# Nanobody swaps at a helical site on DNA polymerase III subunit beta

This site on Chromatiaceae DNA polymerase III subunit beta sets acidic side chains beside nonpolar ones on a mostly helical surface. A binder must cover the nonpolar patches without leaving buried carboxylates unpaired. All structures and outcomes here are computed predictions, untested by experiment.

Target sequence: MGAAMTPDSLTLDAARRFLDTVASLYPFRQAWLFGSRARGDARPDSDLDIALLLKGPRGAFIPAKLALDDLAYDVLLETGIHIQPLPLWQDDWDLPETFPNPALIAAIRREGVPL

Starting nanobody: EVQLVESGGGLVQPGGSLRLSCAASGRTSGLRRMAWFRQAPGQEREFVAGILVRVGTTLYADSVRGRFTNSRDNSKNTLYLQMNSLRAEDTAVYYCAAKQLAKSGNLTSEDAWQYWGQGTLVTVSS

Numbering runs sequentially along each chain, without an antibody scheme. Initially, binder R32 and R33 in CDR1 form salt bridges with target D70 and D74. CDR2 lies against target L25, A67, D70 and L71, while CDR3 reaches target R17, T21, L25, D74, L77 and E78. Each mutant carries swaps in the baseline, the best binder so far.

## Mutant 1

Swapping R to Y at position 54, V to I at 55 and G to D at 105 is predicted to cost much affinity. In the baseline, binder R54 grazes target D70, V55 rests against it, and the G105 backbone hydrogen-bonds to target T21. The mutant cannot be placed reliably, and no single swap can be blamed.

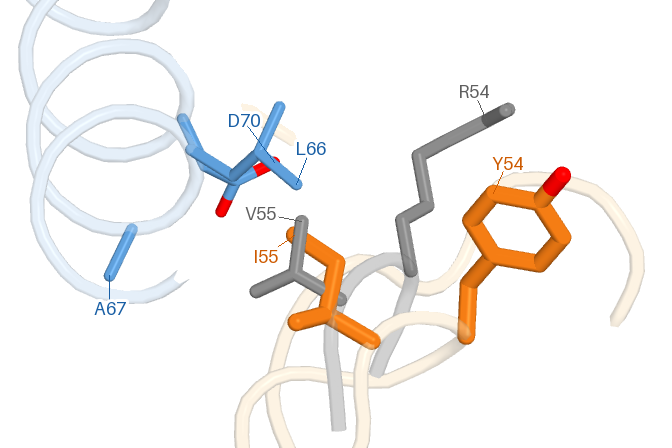
Positions 54 (R to Y) and 55 (V to I) overlaid on the baseline pose, with old side chains gray, new ones orange and target L66, A67 and D70 blue. Throughout, dashed lines are the polar contacts of just the one model drawn; the text follows the consensus of the predictions, so the two can differ.

## Mutant 2

For predicted binding, A to Y at position 112 is beneficial. The CDR3 alanine has no consistent contact, whereas tyrosine just reaches target D74. Binder R33 loses its hydrogen bond to the target D70 backbone, so the contacts do not readily explain the gain. Y112 joins the baseline.

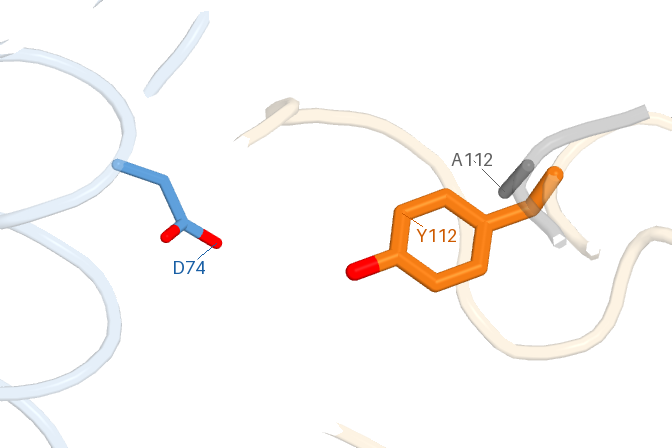
A to Y at position 112, with target D74.

## Mutant 3

With G to T at position 105, the modelled binder looks far worse than the baseline. Glycine's backbone bonds to target T21, while the threonine mutant has no dependable pose. A side chain here may crowd the helix or strain a CDR3 conformation that glycine adopts easily.

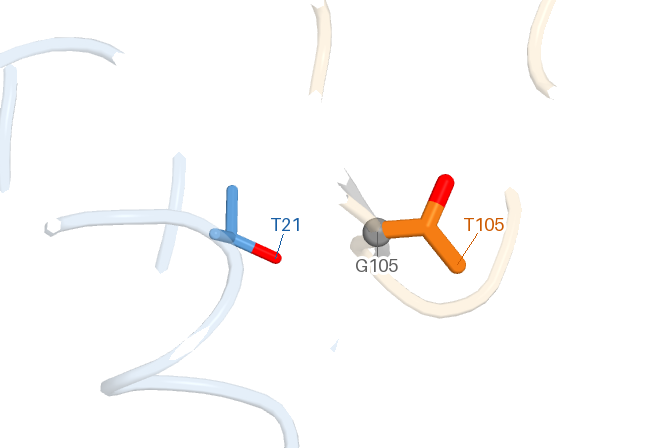
G to T at position 105, overlaid on the baseline pose with target T21.

## Mutant 4

According to the prediction, R to I at position 32, A to R at 102 and G to L at 105 greatly weaken the binder's hold. The original residues meet target D74 (a salt bridge), D74 and L77, and T21, respectively. No reliable complex emerges, plausibly reflecting lost charge pairing and a crowded CDR3.

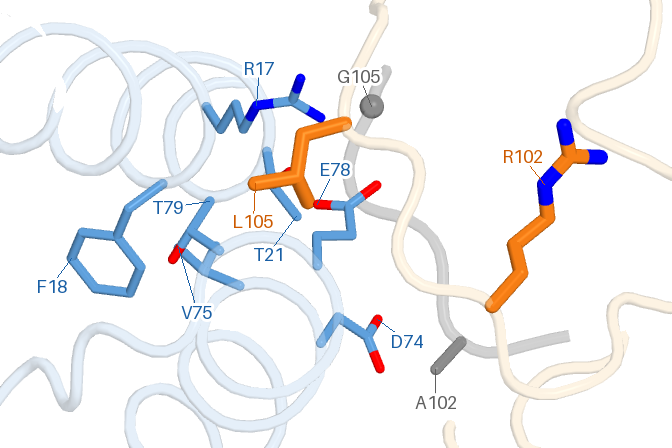
Positions 102 (A to R) and 105 (G to L), overlaid near target T21, D74 and E78.

## Mutant 5

Changing R to Y at position 32, N to D at 106 and L to F at 107 is expected to lower affinity sharply. Beforehand, binder R32 pairs with target D74, N106 skims target S24, and the L107 backbone bonds to that serine. The new placement is uncertain, but removing a cation and adding an acid probably suits this acidic site poorly.

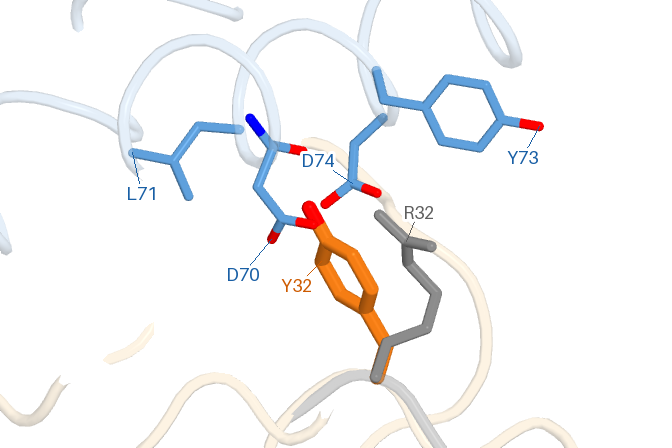
R to Y at position 32, overlaid near target D70, Y73 and D74.

## Mutant 6

For modelled binding, L to V at position 52, T to S at 58, S to R at 104 and L to F at 107 are jointly very detrimental. Binder L52 originally covers target L25, A67 and L71, and S104 hydrogen-bonds to target E78. Valine may underfill its site and arginine overfill its own, though no trustworthy pose shows this.

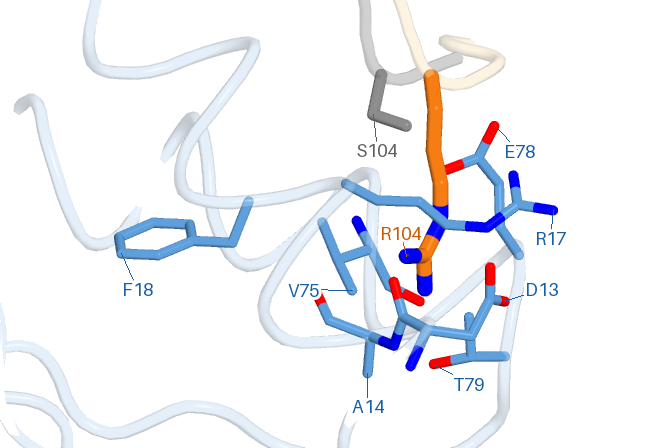
S to R at position 104, overlaid near target R17, F18 and E78.

## Mutant 7

The mutant with R to K at position 32 looks like a worse binder in the prediction. The salt bridge to target D74 gives way to glancing contact with Y73 and D74, although binder R54 now pairs with target D70. Lysine keeps the charge, suggesting that arginine's reach and hydrogen-bonding geometry matter.

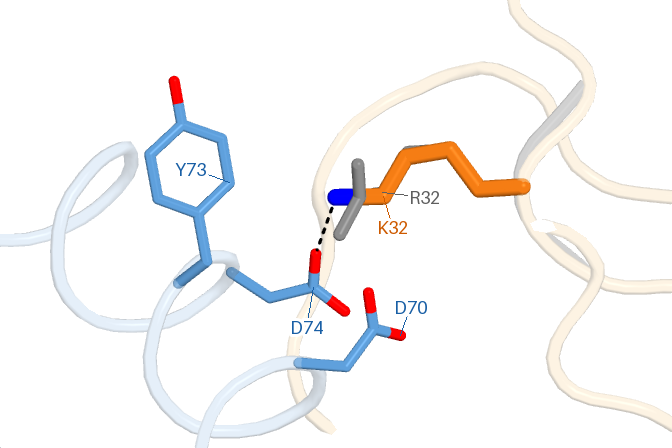
R to K at position 32, with target D70, Y73 and D74.

## Mutant 8

Together, R to N at position 33, L to D at 52, K to E at 103 and S to L at 104 leave the predicted hold much weaker. The mutant finds no convincing pose. It removes the cation bridging target D70 and D74 and the hydroxyl beside target E78, and adds acids where the baseline faces nonpolar residues (52) or carboxylates (103).

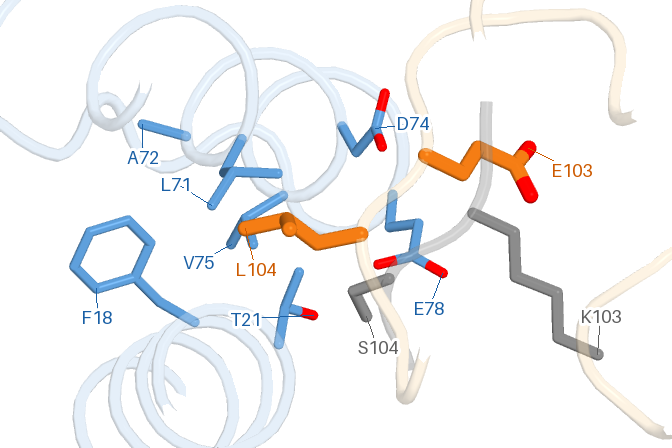
Positions 103 (K to E) and 104 (S to L), overlaid near target T21, D74 and E78.

## Mutant 9

Swapping T to S at position 57, A to V at 102 and T to Y at 108 is predicted to reduce affinity greatly. Binder residue 57 goes from resting on target L25 and A67 to skimming P63 and A67. Valine keeps alanine's contact with target D74 and L77, and tyrosine meets target S24 more fully. Looser CDR2 packing may contribute, but the cause is unresolved.

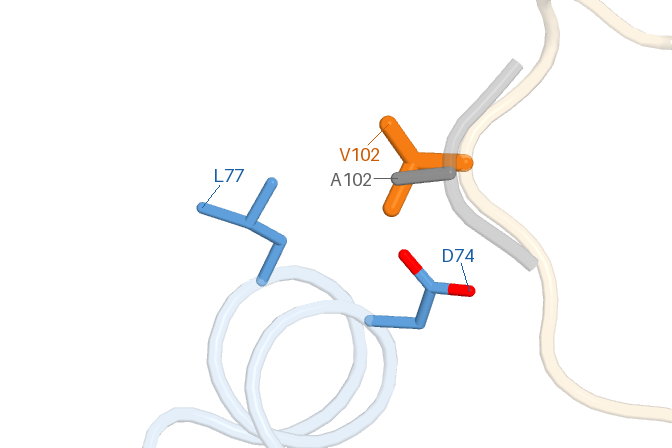
A to V at position 102, with target D74 and L77.

## Mutant 10

As far as computed binding goes, A to S at position 102 is detrimental. Both residues sit against target D74 and L77, so the contacts offer no explanation. Partly burying a hydroxyl beside leucine may be costly.

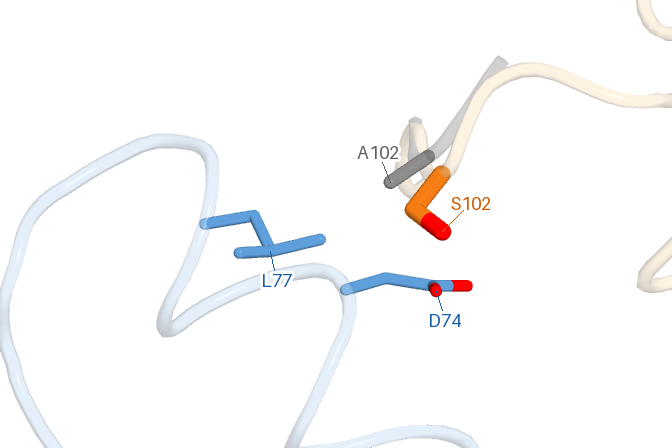
A to S at position 102, with target D74 and L77.

## Mutant 11

With L to F at position 52, K to Y at 103 and S to G at 104, the modelled binder looks much poorer. Its position on the target is uncertain. A ring may fit badly where leucine meets target L25, A67 and L71, while the other swaps remove a charge and a hydroxyl near target E78.

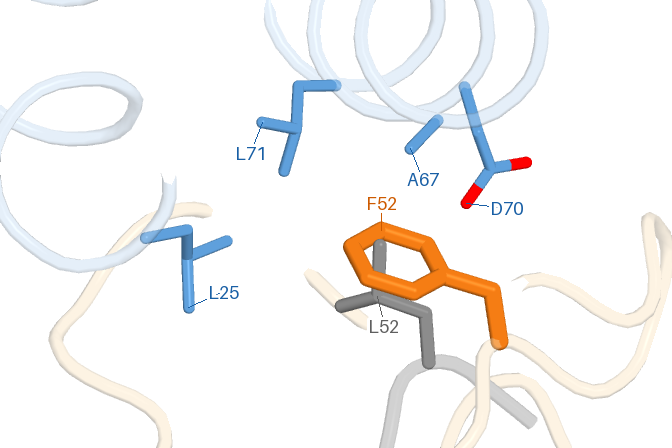
L to F at position 52, with target L25, A67, D70 and L71.

## Mutant 12

According to the prediction, R to W at position 32 makes the binder far worse at holding the target. Tryptophan leans on target Y73 but cannot form the D74 salt bridge. Binder L52 and R54 gain contacts around target D70, while T57 loses its packing on target L25 and L107 its bond to target S24. Aromatic contact appears a poor substitute for arginine's pairing.

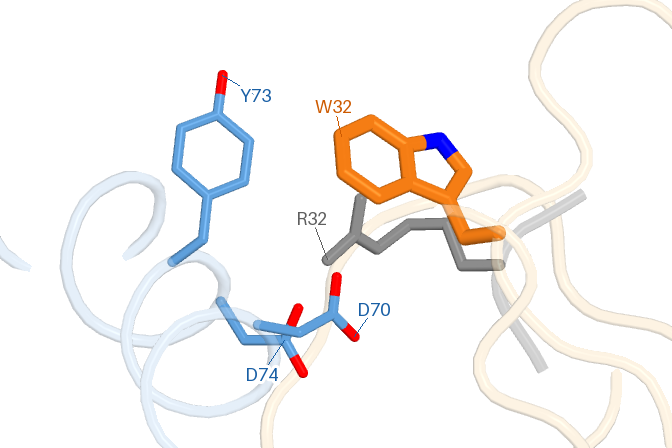
R to W at position 32, with target D70, Y73 and D74.

## Mutant 13

Changing L to R at position 52, V to N at 55 and L to P at 107 is expected to forfeit much affinity. No reliable pose results. Polar groups replace the nonpolar ones lying on target L25, A67, D70 and L71, and proline may disrupt the backbone bond to target S24.

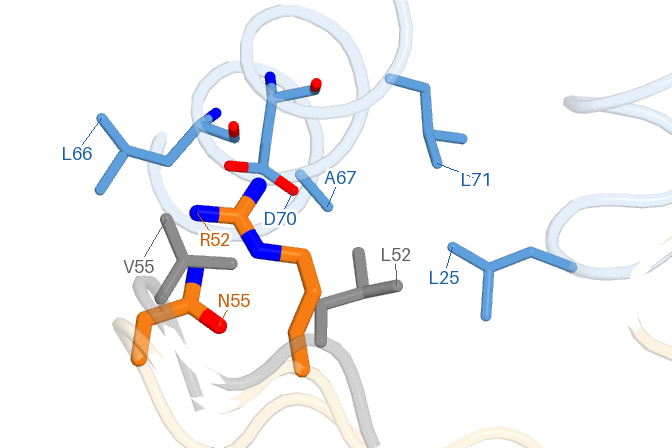
Positions 52 (L to R) and 55 (V to N), overlaid near target L25, A67, D70 and L71.

## Mutant 14

For predicted binding, M to E at position 34, Q to S at 100, L to E at 101 and T to R at 108 are jointly beneficial. Threonine only brushes target S24, whereas arginine lies against it and hydrogen-bonds to its backbone. The other positions lack consistent target contact before and after. The new bond may help, but its effect is not isolated. All four swaps enter the baseline.

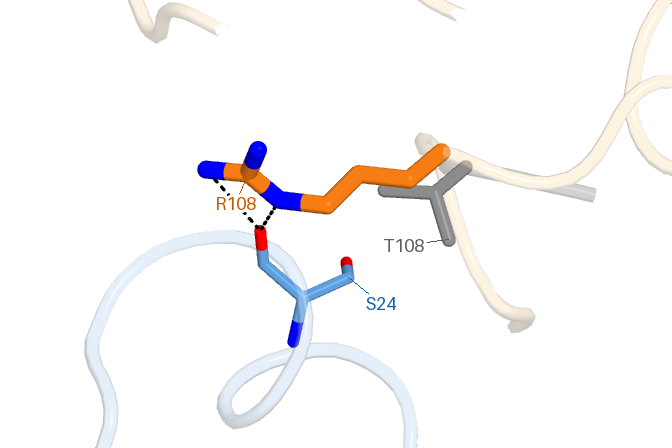
T to R at position 108, with target S24.

## Mutant 15

With K to R at position 99, W to Y at 113 and Q to E at 114, the modelled binder looks better than the baseline. None of these CDR3 residues, old or new, steadily touches the target. Binder L107 gains packing against target T21 and T57 loses it against target L25, which leaves the gain unexplained, though the loop may settle differently. All three swaps carry forward.

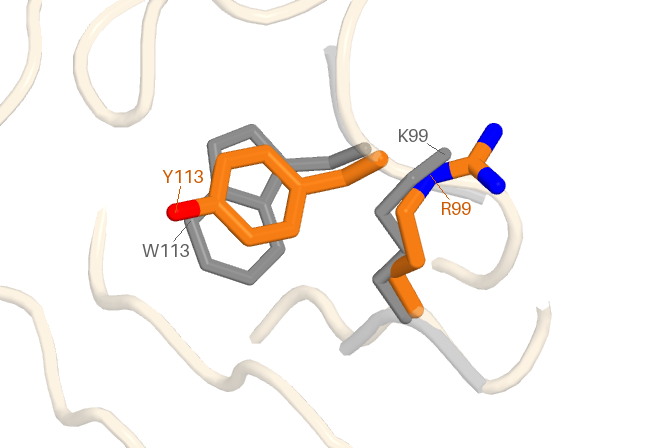
Positions 99 (K to R) and 113 (W to Y), with no target residue near enough to draw.

## Mutant 16

In the prediction, T to L at position 58 leaves the binder's hold about the same. A faint CDR2 contact with target L25 disappears, suggesting that it contributes little. The baseline keeps threonine.

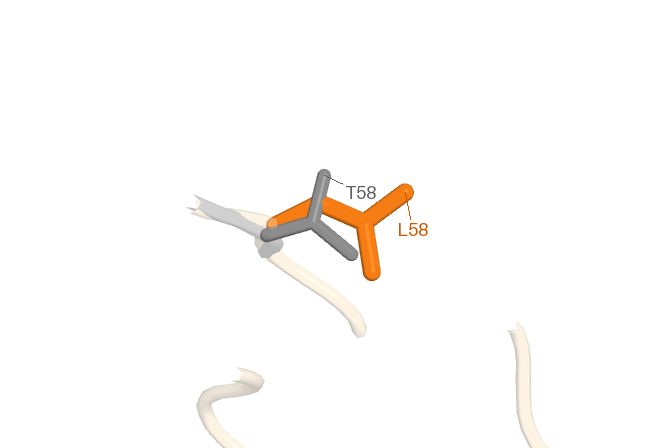
T to L at position 58, with no target residue near enough to draw.

## Mutant 17

Swapping V to N at position 55, S to Y at 104 and G to N at 105 is predicted to cut affinity steeply. Binder residue 55 loosens against target D70. Tyrosine bonds to target R17 and touches V75 and E78, but lacks serine's hydrogen bonds to E78. These losses may contribute, even though binder N105 retains the backbone bond to target T21 and R32 gains a salt bridge to target D70.

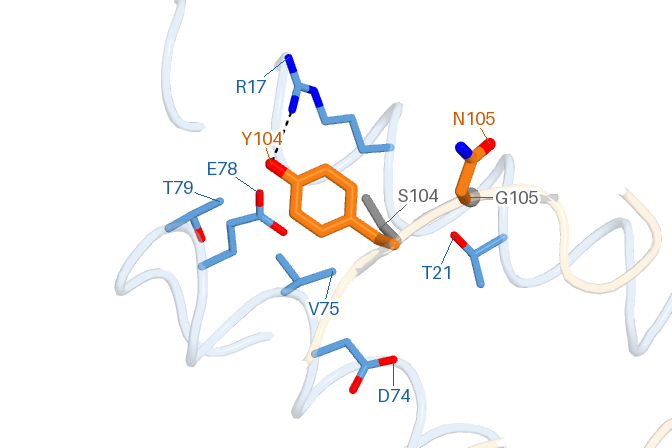
Positions 104 (S to Y) and 105 (G to N), with target R17, T21, V75 and E78.

## The final design and what the target favors

The best design is mutant 15, which also carries the swaps of mutants 2 and 14. It is predicted to bind far better than the start, with a confidently modelled interface.

Final sequence: EVQLVESGGGLVQPGGSLRLSCAASGRTSGLRREAWFRQAPGQEREFVAGILVRVGTTLYADSVRGRFTNSRDNSKNTLYLQMNSLRAEDTAVYYCAARSEAKSGNLRSEDYYEYWGQGTLVTVSS

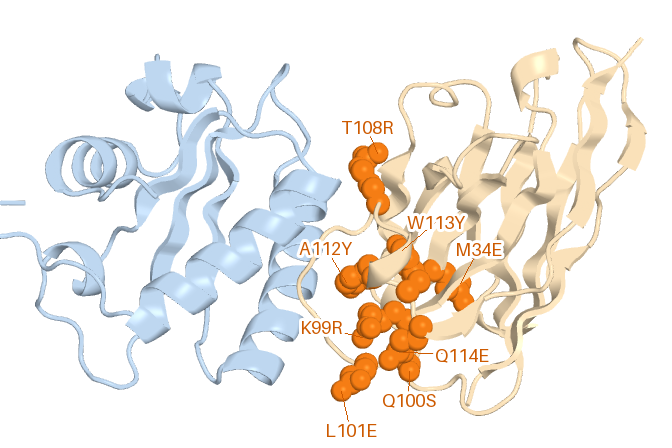
The final complex, with the target pale blue, the binder pale orange and side chains that differ from the start as orange spheres.

The predictions favor arginines at binder positions 32 and 33, facing the target's D70 and D74 patch. Beside them, modest, largely nonpolar side chains at 52, 55, 57 and 59 cover target L25, A67, D70 and L71. In CDR3, they favor alanine at 102 against target D74 and L77, serine at 104 bonding to target E78, and glycine at 105 against target T21. Binder L107 and R108 add hydrogen bonds to target S24, and tyrosine helps at peripheral position 112.

Single swaps argue against lysine or tryptophan at 32, serine at 102 and threonine at 105. Combined swaps suggest, less firmly, avoiding charge at 52 and bulk at 104. The predicted gains come from keeping the central residues and changing positions at or beyond the edge of the interface.